The site on this target poses a mixed chemical problem. A loop and the strands beside it present aromatic and proline surface, which calls for greasy partners. Lysines and an arginine sit around it, and a neighboring pair of helices carries both hydrophobic and acidic side chains. A binder has to cover the nonpolar surface while placing each charge opposite its counterpart. The target is a DUF1905 domain-containing protein from Bacteroidota, and the binder is an antibody Fv made of a VH and a VL chain.

Target sequence: MTEERLLTDKTAVLEKFRGKGGWTFVRLPEIAPKKNSPFGWVRVRGTIDHYKIRSYHLQSMGNGMLFLPVKAGIRNTLKKQAGDIVRIILYEDNTPTEIPEELKHCLQDVPGVYEAFLSYSNGEKKTLINWIYTAKTDKTKVERIVKTINEIHQKIK

Starting design: VH: QVQLVQSGAEVKKPGASVKVSCKVSGYILILLIIHWVRQAPGKGLEWMGGFFPADEITIYAQKFQGRVTMTEDTSTDTAYMELSSLRSEDTAVYYCATQRDDDDTGFELDPWGRGTLVTVSS VL: QSALTQPPSASGSPGQSVTISCTGTSSNIGDYSYVSWYQQHPGKAPKLMIYEDSKRASGVPDRFSGSKSGNTASLTVSGLQAEDEADYYCSSYDENLNAVVFGTGTKVTVL

Structure prediction before any mutation:
């Protein structure tokens, strides 16, 4: 199918931004910002150690420097914190949106909603799917599916 | 059509804080980047920062770093901007404005809220 | 204060054309960042007119046009009408600042 371009394969030290609300992150000086993509929006997939990441945005810290945020959920799973070493393997994510069958069936249960969902851009669909399926509990996942259906249904009147 | 409804005008004293709300409807909030822009009387537009709900990232303009906090409440589809340690020069209309969280489009702010006047006077 | 410079004013008679410049640097205009343009009537919120350098927002008349060359963007309002009297702002993303920047603003007067 579409071949993914390897962006980096390296070991790196987890760093933490100073100040309130600071991110834990990995610097990515080897990855250039995408042309006409404000705030460093390069969508990637790959792994942090064994943790699979499906559709993350790289972020900019200014001056053309991109970074990968490493959220608390990932750090808790890996049992790592700032100062620890991780292996980062990233590819640019240009893959078509894959819609989980569970979600597809839920969207199809409300007239017009699945087709309206398909009209969203690839980036938007990936963002929604990632938001739904990174829910910590099944209850939250279901709430996010219901919210998605309701918002789309209100839009298509 | 995305609609943005902002909280009403506020009068504050120097040193206080203000929290302006921006309720979003007509689109899924997680797909919208919420920007805050202010305009002092007779002055131009000044970007304060943006909140990226899907990534849970906030980017603040350097001028406001340390005094501004931008948050959201997904249960009420409401974004918030809180500015602390207010001074008279913080008197301005504060706008929320949206950008689609879409890899394929360039940067643009559409729509804008109607604005919230915050007056800081002793 | 502003990273993007606009003339403070421009004027024309009904039916004429007005062109507003927006000058920046390679970090905020040029090949790397799209420019957008906003119209603001007194007491109102800004309204998106042009995005991606030259694309008109929905409902914007075709007498509004945008262009970009080097580090300068331009907004042209042809067939000037009384309702075009407003303030106009350019905007872009500044890669070095990691920030949205606005132009200094241009007041357009219809004579």
């Amino acid at each position: 199918m579409t071949e993914e371009r390897l962006l980096t394969d390296k070991t790196a030290v987890l760093e933490k931004f100073r100040g309130k609300g600071g991110w834990t992150f990995v610097r990515l000086p080897e990855i250039a910002p995408k042309k006409n993509s404000p705030f460093g929006w390069v969508r990637v997939r790959g792994t942090i150690d064994h943790y699979k990441i499906r559709s993350y945005h790289l972020q900019s810290m200014g001056n053309g420097m991109l970074f990968l945020p490493v959220k608390a959920g990932i750090r808790n799973t890996l049992k790592k914190q700032a100062g620890d070493i991780v292996r980062i393997i990233l590819y640019e994510d240009n893959t078509p949106t894959e819609i989980p069958e569970e979600l597809k069936h839920c969207l199809q249960d409300v007239p017009g909603v699945y087709e309206a969902f398909l009209s969203y851009s690839n980036g938007e669909k990936k963002t929604l799917i990632n938001w739904i399926y990174t829910a910590k509990t099944d209850k939250t996942k279901v709430e996010r599916i219901v919210k998605t259906i309701n918002e789309i249904h209100q839009k298509i009147k | 059509q995305v609609q943005l409804v902002q909280s009403g005008a506020e009068v504050k004293k120097p040193g206080a804080s203000v929290k302006v709300s921006c309720k979003v409807s007509g689109y899924i909030l997680i797909l919208l980047i919420i920007h805050w822009v202010r305009q002092a009387p007779g002055k131009g537009l000044e970007w304060m920062g943006g909140f990226f709900p899907a990534d849970e990232i906030t980017i603040y303009a350097q001028k406001f770093q340390g005094r501004v906090t931008m948050t959201e409440d997904t249960s009420t589809d409401t974004a918030y901007m809180e500015l602390s340690s207010l001074r008279s020069e913080d008197t301005a209309v504060y706008y929320c404005a949206t950008q689609r969280d879409d890899d394929d489009t360039g940067f643009e702010l559409d729509p804008w809220g109607r604005g919230t006047l915050v007056t800081v006077s002793s | 204060q502003s990273a993007l410079t606009q003339p403070p004013s421009a004027s024309g008679s009904p039916g004429q054309s007005v062109t507003i410049s927006c000058t920046g640097t390679s970090s905020n205009i040029g090949d790397y960042s799209y420019v957008s343009w906003y119209q603001q009537h007194p007491g109102k919120a800004p309204k998106l007119m042009i995005y991606e350098d030259s694309k008109r927002a929905s409902g914007v008349p075709d007498r509004f046009s945008g262009s970009k060359s080097g580090n300068t963007a331009s907004l042209t309002v042809s067939g000037l009408q009384a309702e075009d009297e407003a303030d106009y702002y350019c905007s872009s993303y500044d890669e070095n600042l990691n920030a949205v920047v606005f132009g200094t603003g241009t007041k357009v007067t219809v004579l």

Residues are numbered sequentially along each chain. Every structure and every outcome below was computed from predicted models of the interface, not measured.

In the starting model, VH I33, H35, W47, F52 and I59 covered target F39 and W41, while VH I28, I30 and L31 met target helix residues such as L128 and W131. VH D103 paired with target R43, VH R100 with target E124, and VH D77 with target K147. VL Y32, Y34, Y93, E95, N96 and N98 lined the target loop and strand from K35 to N63. Each step below was compared with the best design so far.

### Step 1: VL Y32G

What was modeled here was VL Y32G, in CDR-L1, and it appeared to impair binding to the target. Y32 had lain against target K35 and shared a backbone hydrogen bond with target N36; G32 kept neither. Glycine has no side chain to cover the lysine, which probably explains the loss. The starting design stayed in place.

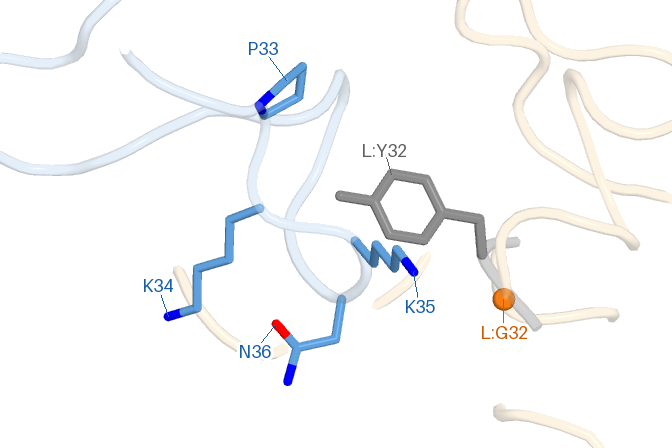
VL Y32G, with target P33, K34, K35 and N36. Here and below, any dashes link polar atoms that lie close in one sampled model; a bond that most other predictions lack is treated as absent in the text.

### Step 2: VH I30W + I33L + F52A and VL Y93K

VH I30W, I33L and F52A with VL Y93K likely made a much looser binder than the best design so far. Before the swaps, I30 touched target W131, I33 touched W41, F52 covered F39 and W41, and Y93 met P38 and F39. The model of the new complex was too uncertain to read contacts from, so no single swap can be blamed. The set was dropped.

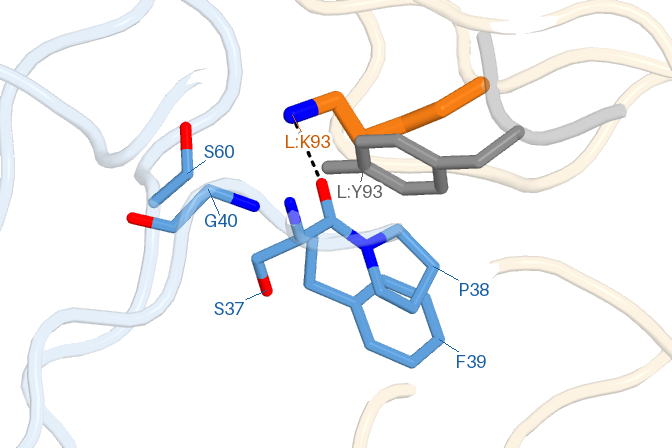
VL Y93K, with target S37, P38, F39, G40 and S60.

### Step 3: VH D101N

The prediction was that VH D101N, in CDR-H3, strengthens binding. Residue 101 rested on target W41 both before and after, so that contact does not account for the gain. The swap removed one negative charge from a run of aspartates near target E124, and less repulsion there is a plausible reason. N101 was carried forward.

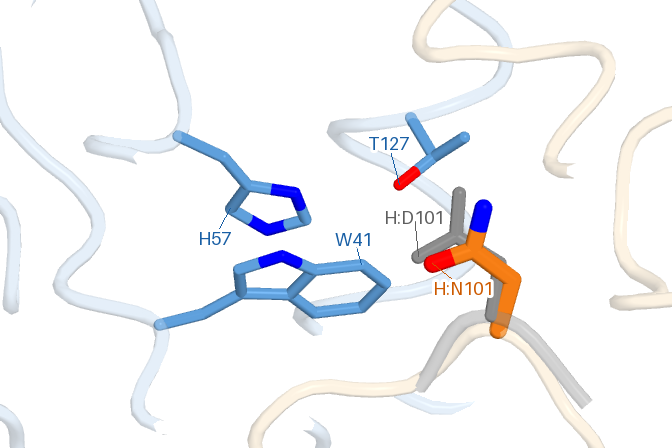
VH D101N, with target W41, H57 and T127.

### Step 4: VH N101D + T105S and VL Y32G

With VH N101D and T105S and VL Y32G made together, binding to the target was predicted to be poorer. D101 still met target W41, and S105 made only slight contact near N36 and P38, much as T105 had. G32 again gave up the tyrosine's contact with target K35. VH D104 gained a salt bridge with target K34, which evidently did not compensate. The best design so far kept N101, T105 and Y32.

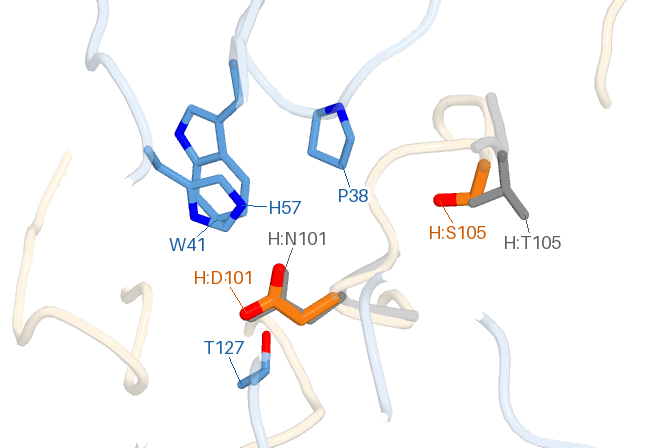
VH N101D + T105S, with target P38, W41, H57 and T127.

### Step 5: VH T58A + F107G + E108L

VH T58A, in CDR-H2, with F107G and E108L, in CDR-H3: predicted binding improved over the best design so far. None of the three positions touched the target before or after. The one new contact was a salt bridge from VH D104 to target K34, and the same bridge had appeared in step 4 without a gain. The contacts therefore leave the improvement largely unexplained. All three swaps were carried forward.

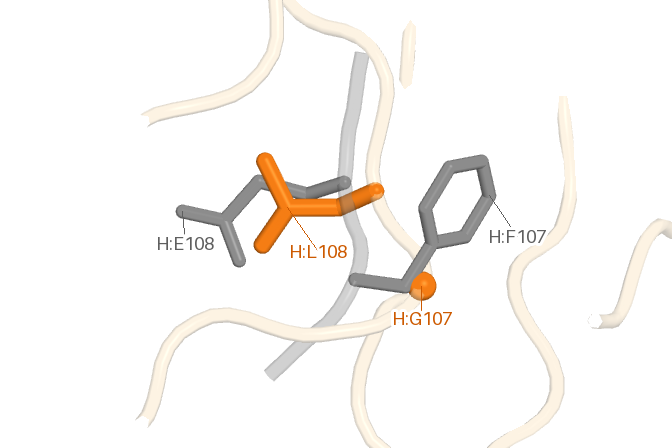
VH F107G + E108L, with no target residue close enough to be drawn.

### Step 6: VH I33Y + P53S + D104N and VL N98V

The model combined VH I33Y, P53S and D104N with VL N98V, and the set appeared to impair binding to the target. Y33 moved from target P38 to W41, and S53, like P53, touched nothing. N104 lost the salt bridge with target K34, and V98 lost the side-chain hydrogen bond to the backbone of S60. Both losses fit the exchange of polar or charged groups for ones that cannot replace them, though their shares are unknown. None was kept.

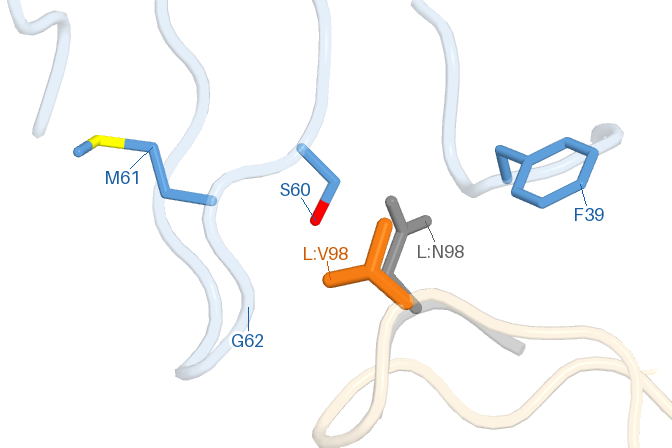
VL N98V, with target F39, S60, M61 and G62.

### Step 7: VH E56D + N101D + G107F + L108E

VH E56D, N101D, G107F and L108E likely made a looser binder than the best design so far. Three of these restored starting residues. D56 made only marginal contact, as E56 had, and D101 grazed target W41, H57, E124 and T127. F107 came near P38, while E108 touched nothing. Hydrogen bonds elsewhere disappeared, including that of VL Y93 to the backbone of F39. Renewed negative charge near E124 may have contributed. The set was rejected.

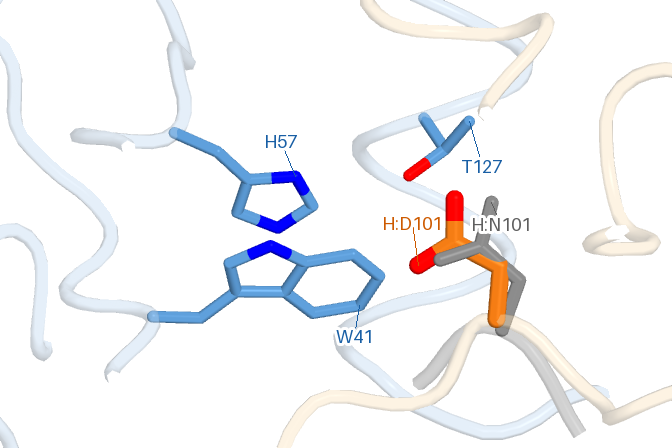
VH N101D, with target W41, H57 and T127.

### Step 8: VH I57L and VL Y93T + N98S

The prediction was that VH I57L with VL Y93T and N98S weakens binding greatly. I57 had packed against target W23, but L57 only skimmed Q59. T93 still met F39 but lost the tyrosine's hydrogen bonds to the F39 backbone and to S60. S98 lost the asparagine's bond to the S60 backbone. Shorter polar side chains probably reached too little of the strand. The design did not change.

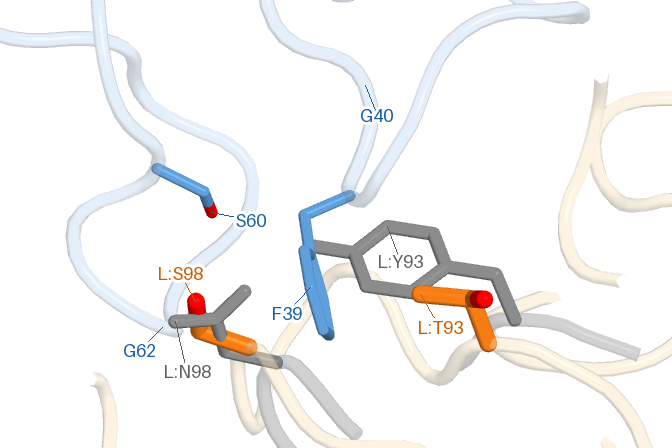
VL Y93T + N98S, with target F39, G40, S60 and G62.

### Step 9: VH G26E + F52V + G106R and VL N98W

With VH G26E, F52V and G106R and VL N98W in place, binding to the target was predicted to be poorer. E26 touched nothing, and V52 kept target W41 but lost F39. R106 gained contacts with K35, N36 and S37, while W98 kept its hydrogen bond to the S60 backbone. One likely cost is the smaller, non-aromatic residue at 52, though the swaps were not separated. All four were dropped.

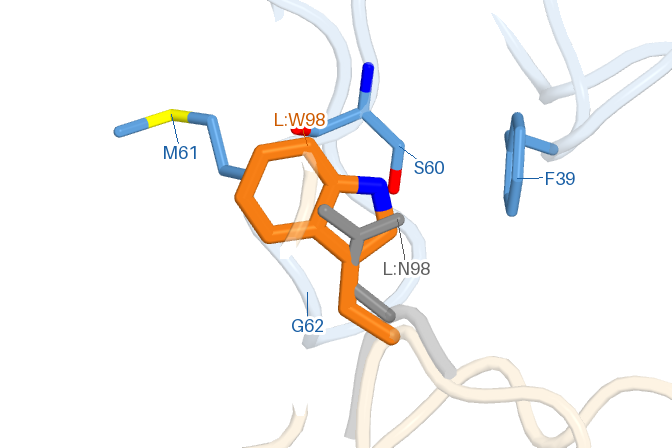
VL N98W, with target F39, S60, M61 and G62.

### Step 10: VH Q99E

VH Q99E, in CDR-H3: predicted binding held about steady against the best design so far. E99 settled more firmly against target P38 than Q99 had. Proline carries no charge to reward the new acid, which may be why little changed. Q99 was retained.

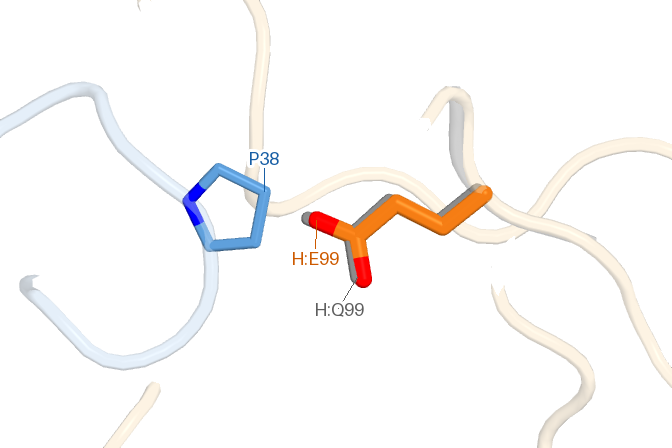
VH Q99E, with target P38.

### Step 11: VL N98F

What was modeled was VL N98F alone, in CDR-L3, and it appeared to impair binding to the target severely. N98 had bonded to the backbone of target S60. F98 instead spread over F39, S60, G62, N63 and G64, while the backbone hydrogen bonds of VL E95 and N96 with N63 vanished. A large nonpolar ring probably cannot replace the polar contact here, even with more surface touched. N98 stayed.

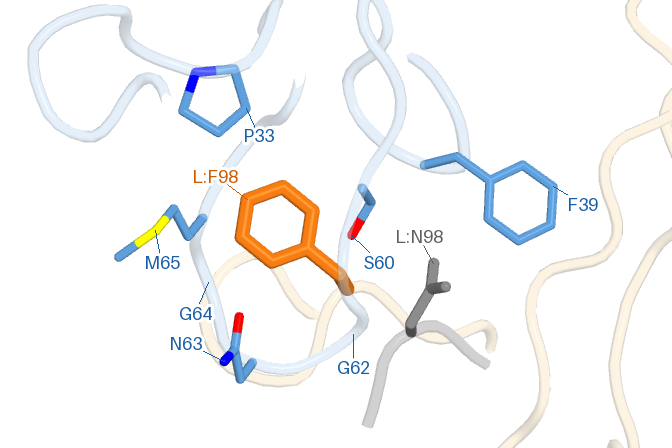
VL N98F, with target P33, F39, S60, G62, N63, G64 and M65.

### Step 12: VH Q99L and VL Y34Q + N96E

VH Q99L with VL Y34Q and N96E likely made a looser binder than the best design so far. L99 lost its slight contact with target P38. Q34 still lay against N36, and E96 kept its backbone hydrogen bond with N63. With so little lost, the contacts do not explain the result. None of the swaps was adopted.

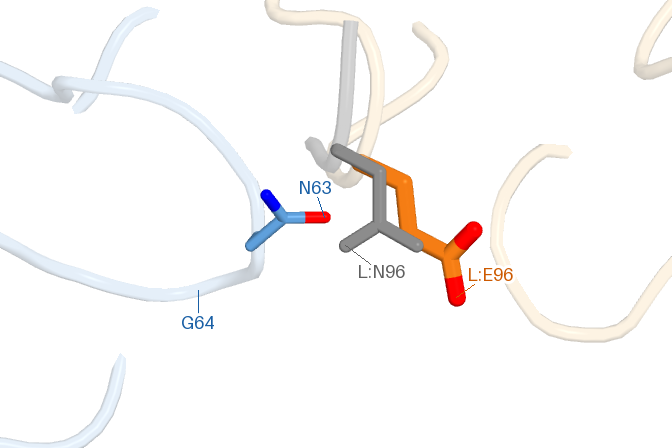
VL N96E, with target N63 and G64.

### Step 13: VH G26Q + I28V + D103G and VL Y34F

The prediction was that VH G26Q, I28V and D103G with VL Y34F weakens binding. Q26 touched nothing. V28 kept target E151 but lost Y120 and L128, while F34 stayed on N36. D103 had held a salt bridge with R43, and G103 could not, having no charged side chain. That is the clearest loss, though not an isolated one. The previous residues stayed.

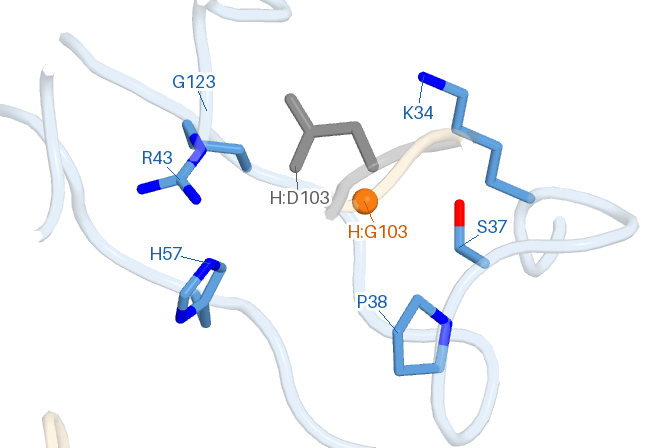
VH D103G, with target K34, S37, P38, R43, H57 and G123.

### Step 14: VL Y93R

With VL Y93R made alone, in CDR-L3, binding to the target was predicted to be comparable. Y93 had packed against target F39 and bonded to its backbone and to S60. R93 kept the F39 packing and bonded instead to the backbones of K35 and S37. One set of polar contacts seems to have replaced the other. Y93 was retained.

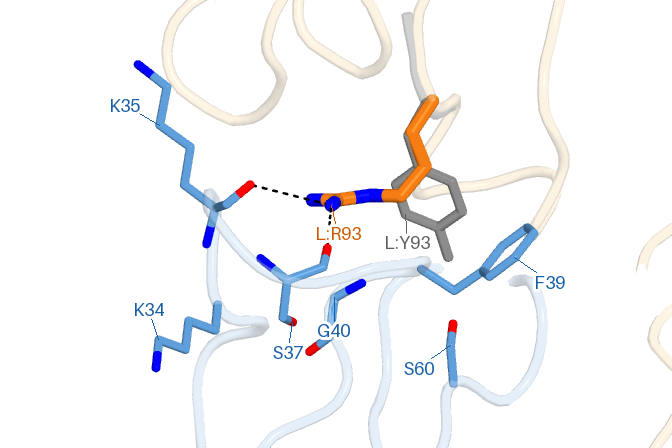
VL Y93R, with target K34, K35, S37, F39, G40 and S60.

### Step 15: VL Y34D

VL Y34D, in CDR-L1: predicted binding stayed about level with the best design so far. D34 let go of target N36, but nearby VL D31 formed a salt bridge with K35. The new charge pair may have offset the lost packing. Y34 was kept.

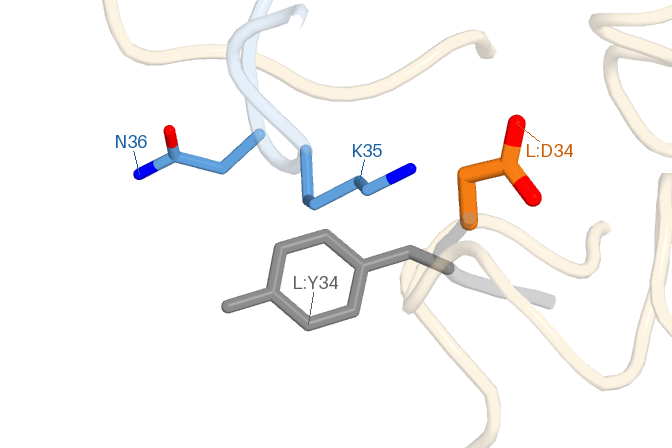
VL Y34D, with target K35 and N36.

### Step 16: VH Y27V + L29F + A54R and VL Y34R

The model joined VH Y27V, L29F and A54R with VL Y34R, and the set appeared to enhance binding to the target. V27 traded the tyrosine's hydrogen bond with target E124 for a backbone one to E151, and F29, like L29, touched nothing. R54 bonded to H57 and lay against T127, where A54 had made little contact. R34 bonded to N36. Longer polar side chains at 54 and 34 probably helped, but the four were not tested apart. All were carried forward.

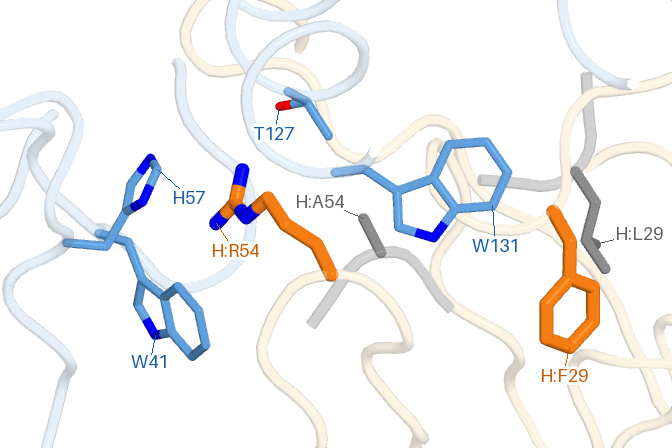
VH L29F + A54R, with target W41, H57, T127 and W131.

### Step 17: VH D55E + Q99R and VL R34V

VH D55E and Q99R with VL R34V likely made a much looser binder than the best design so far. E55 left target W41 for H57, R99 stayed on P38, and V34 touched N36 without the arginine's hydrogen bond. VH I33 also lost P38 and F39, and VH I57 lost W41. This weaker cover of the aromatic patch may explain much of the drop. The swaps were rejected.

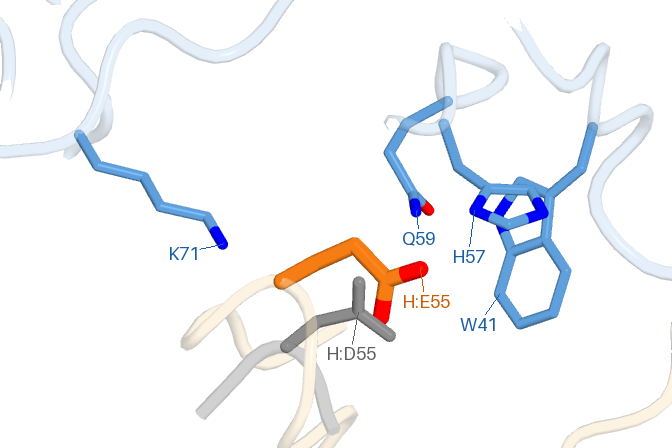
VH D55E, with target W41, H57, Q59 and K71.

### Overall best design

The best design overall was the one from step 16, predicted to bind far better than the start. It carries VH Y27V, L29F, A54R, T58A, D101N, F107G and E108L, and VL Y34R.

Final design: VH: QVQLVQSGAEVKKPGASVKVSCKVSGVIFILLIIHWVRQAPGKGLEWMGGFFPRDEIAIYAQKFQGRVTMTEDTSTDTAYMELSSLRSEDTAVYYCATQRNDDDTGGLLDPWGRGTLVTVSS VL: QSALTQPPSASGSPGQSVTISCTGTSSNIGDYSRVSWYQQHPGKAPKLMIYEDSKRASGVPDRFSGSKSGNTASLTVSGLQAEDEADYYCSSYDENLNAVVFGTGTKVTVL

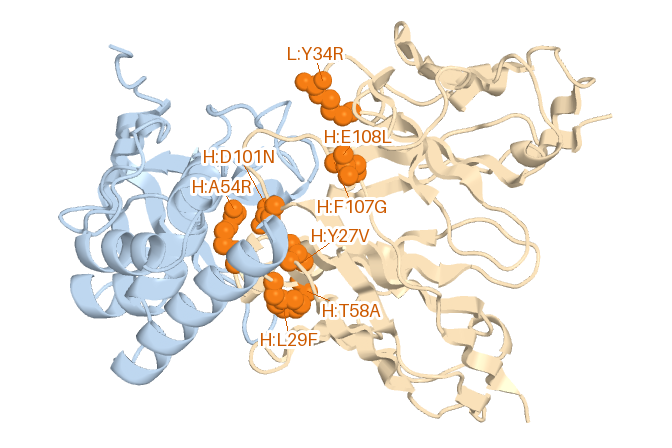
The whole final complex, with the target pale blue, the binder pale orange, and side chains that differ from the start as orange spheres.

### What this target wants from a binder

The predictions favor a greasy VH center over target P38, F39 and W41, supplied by I33, H35, W47, F52, I57 and I59. Swaps at 33, 52 and 57 appeared only in weaker sets, so their separate costs are unknown. VH I28, I30 and L31 suit the hydrophobic face of the target helices.

Charge should be placed with care. VH D103 and D104 answer target R43 and K34, D77 answers K147, and R100 answers E124. At VH 101, neutral asparagine was favored over aspartate on its own, and both sets that restored the acid were weaker. Arginine at VH 54 is promising near H57 and T127, but it was tested only in company.

On VL, position 32 favors tyrosine over glycine. Position 98 favors asparagine: phenylalanine alone was much worse, and valine, serine and tryptophan all came in weaker sets. Position 93 accepted tyrosine or arginine about equally, while lysine and threonine appeared only in much weaker sets. Position 34 looks tolerant, since aspartate matched tyrosine and arginine came with a gain.

The predictions advise against bulky nonpolar side chains beside target S60, extra acid near E124, and trading away the aromatic cover of F39 and W41. More contact did not by itself mean better predicted binding.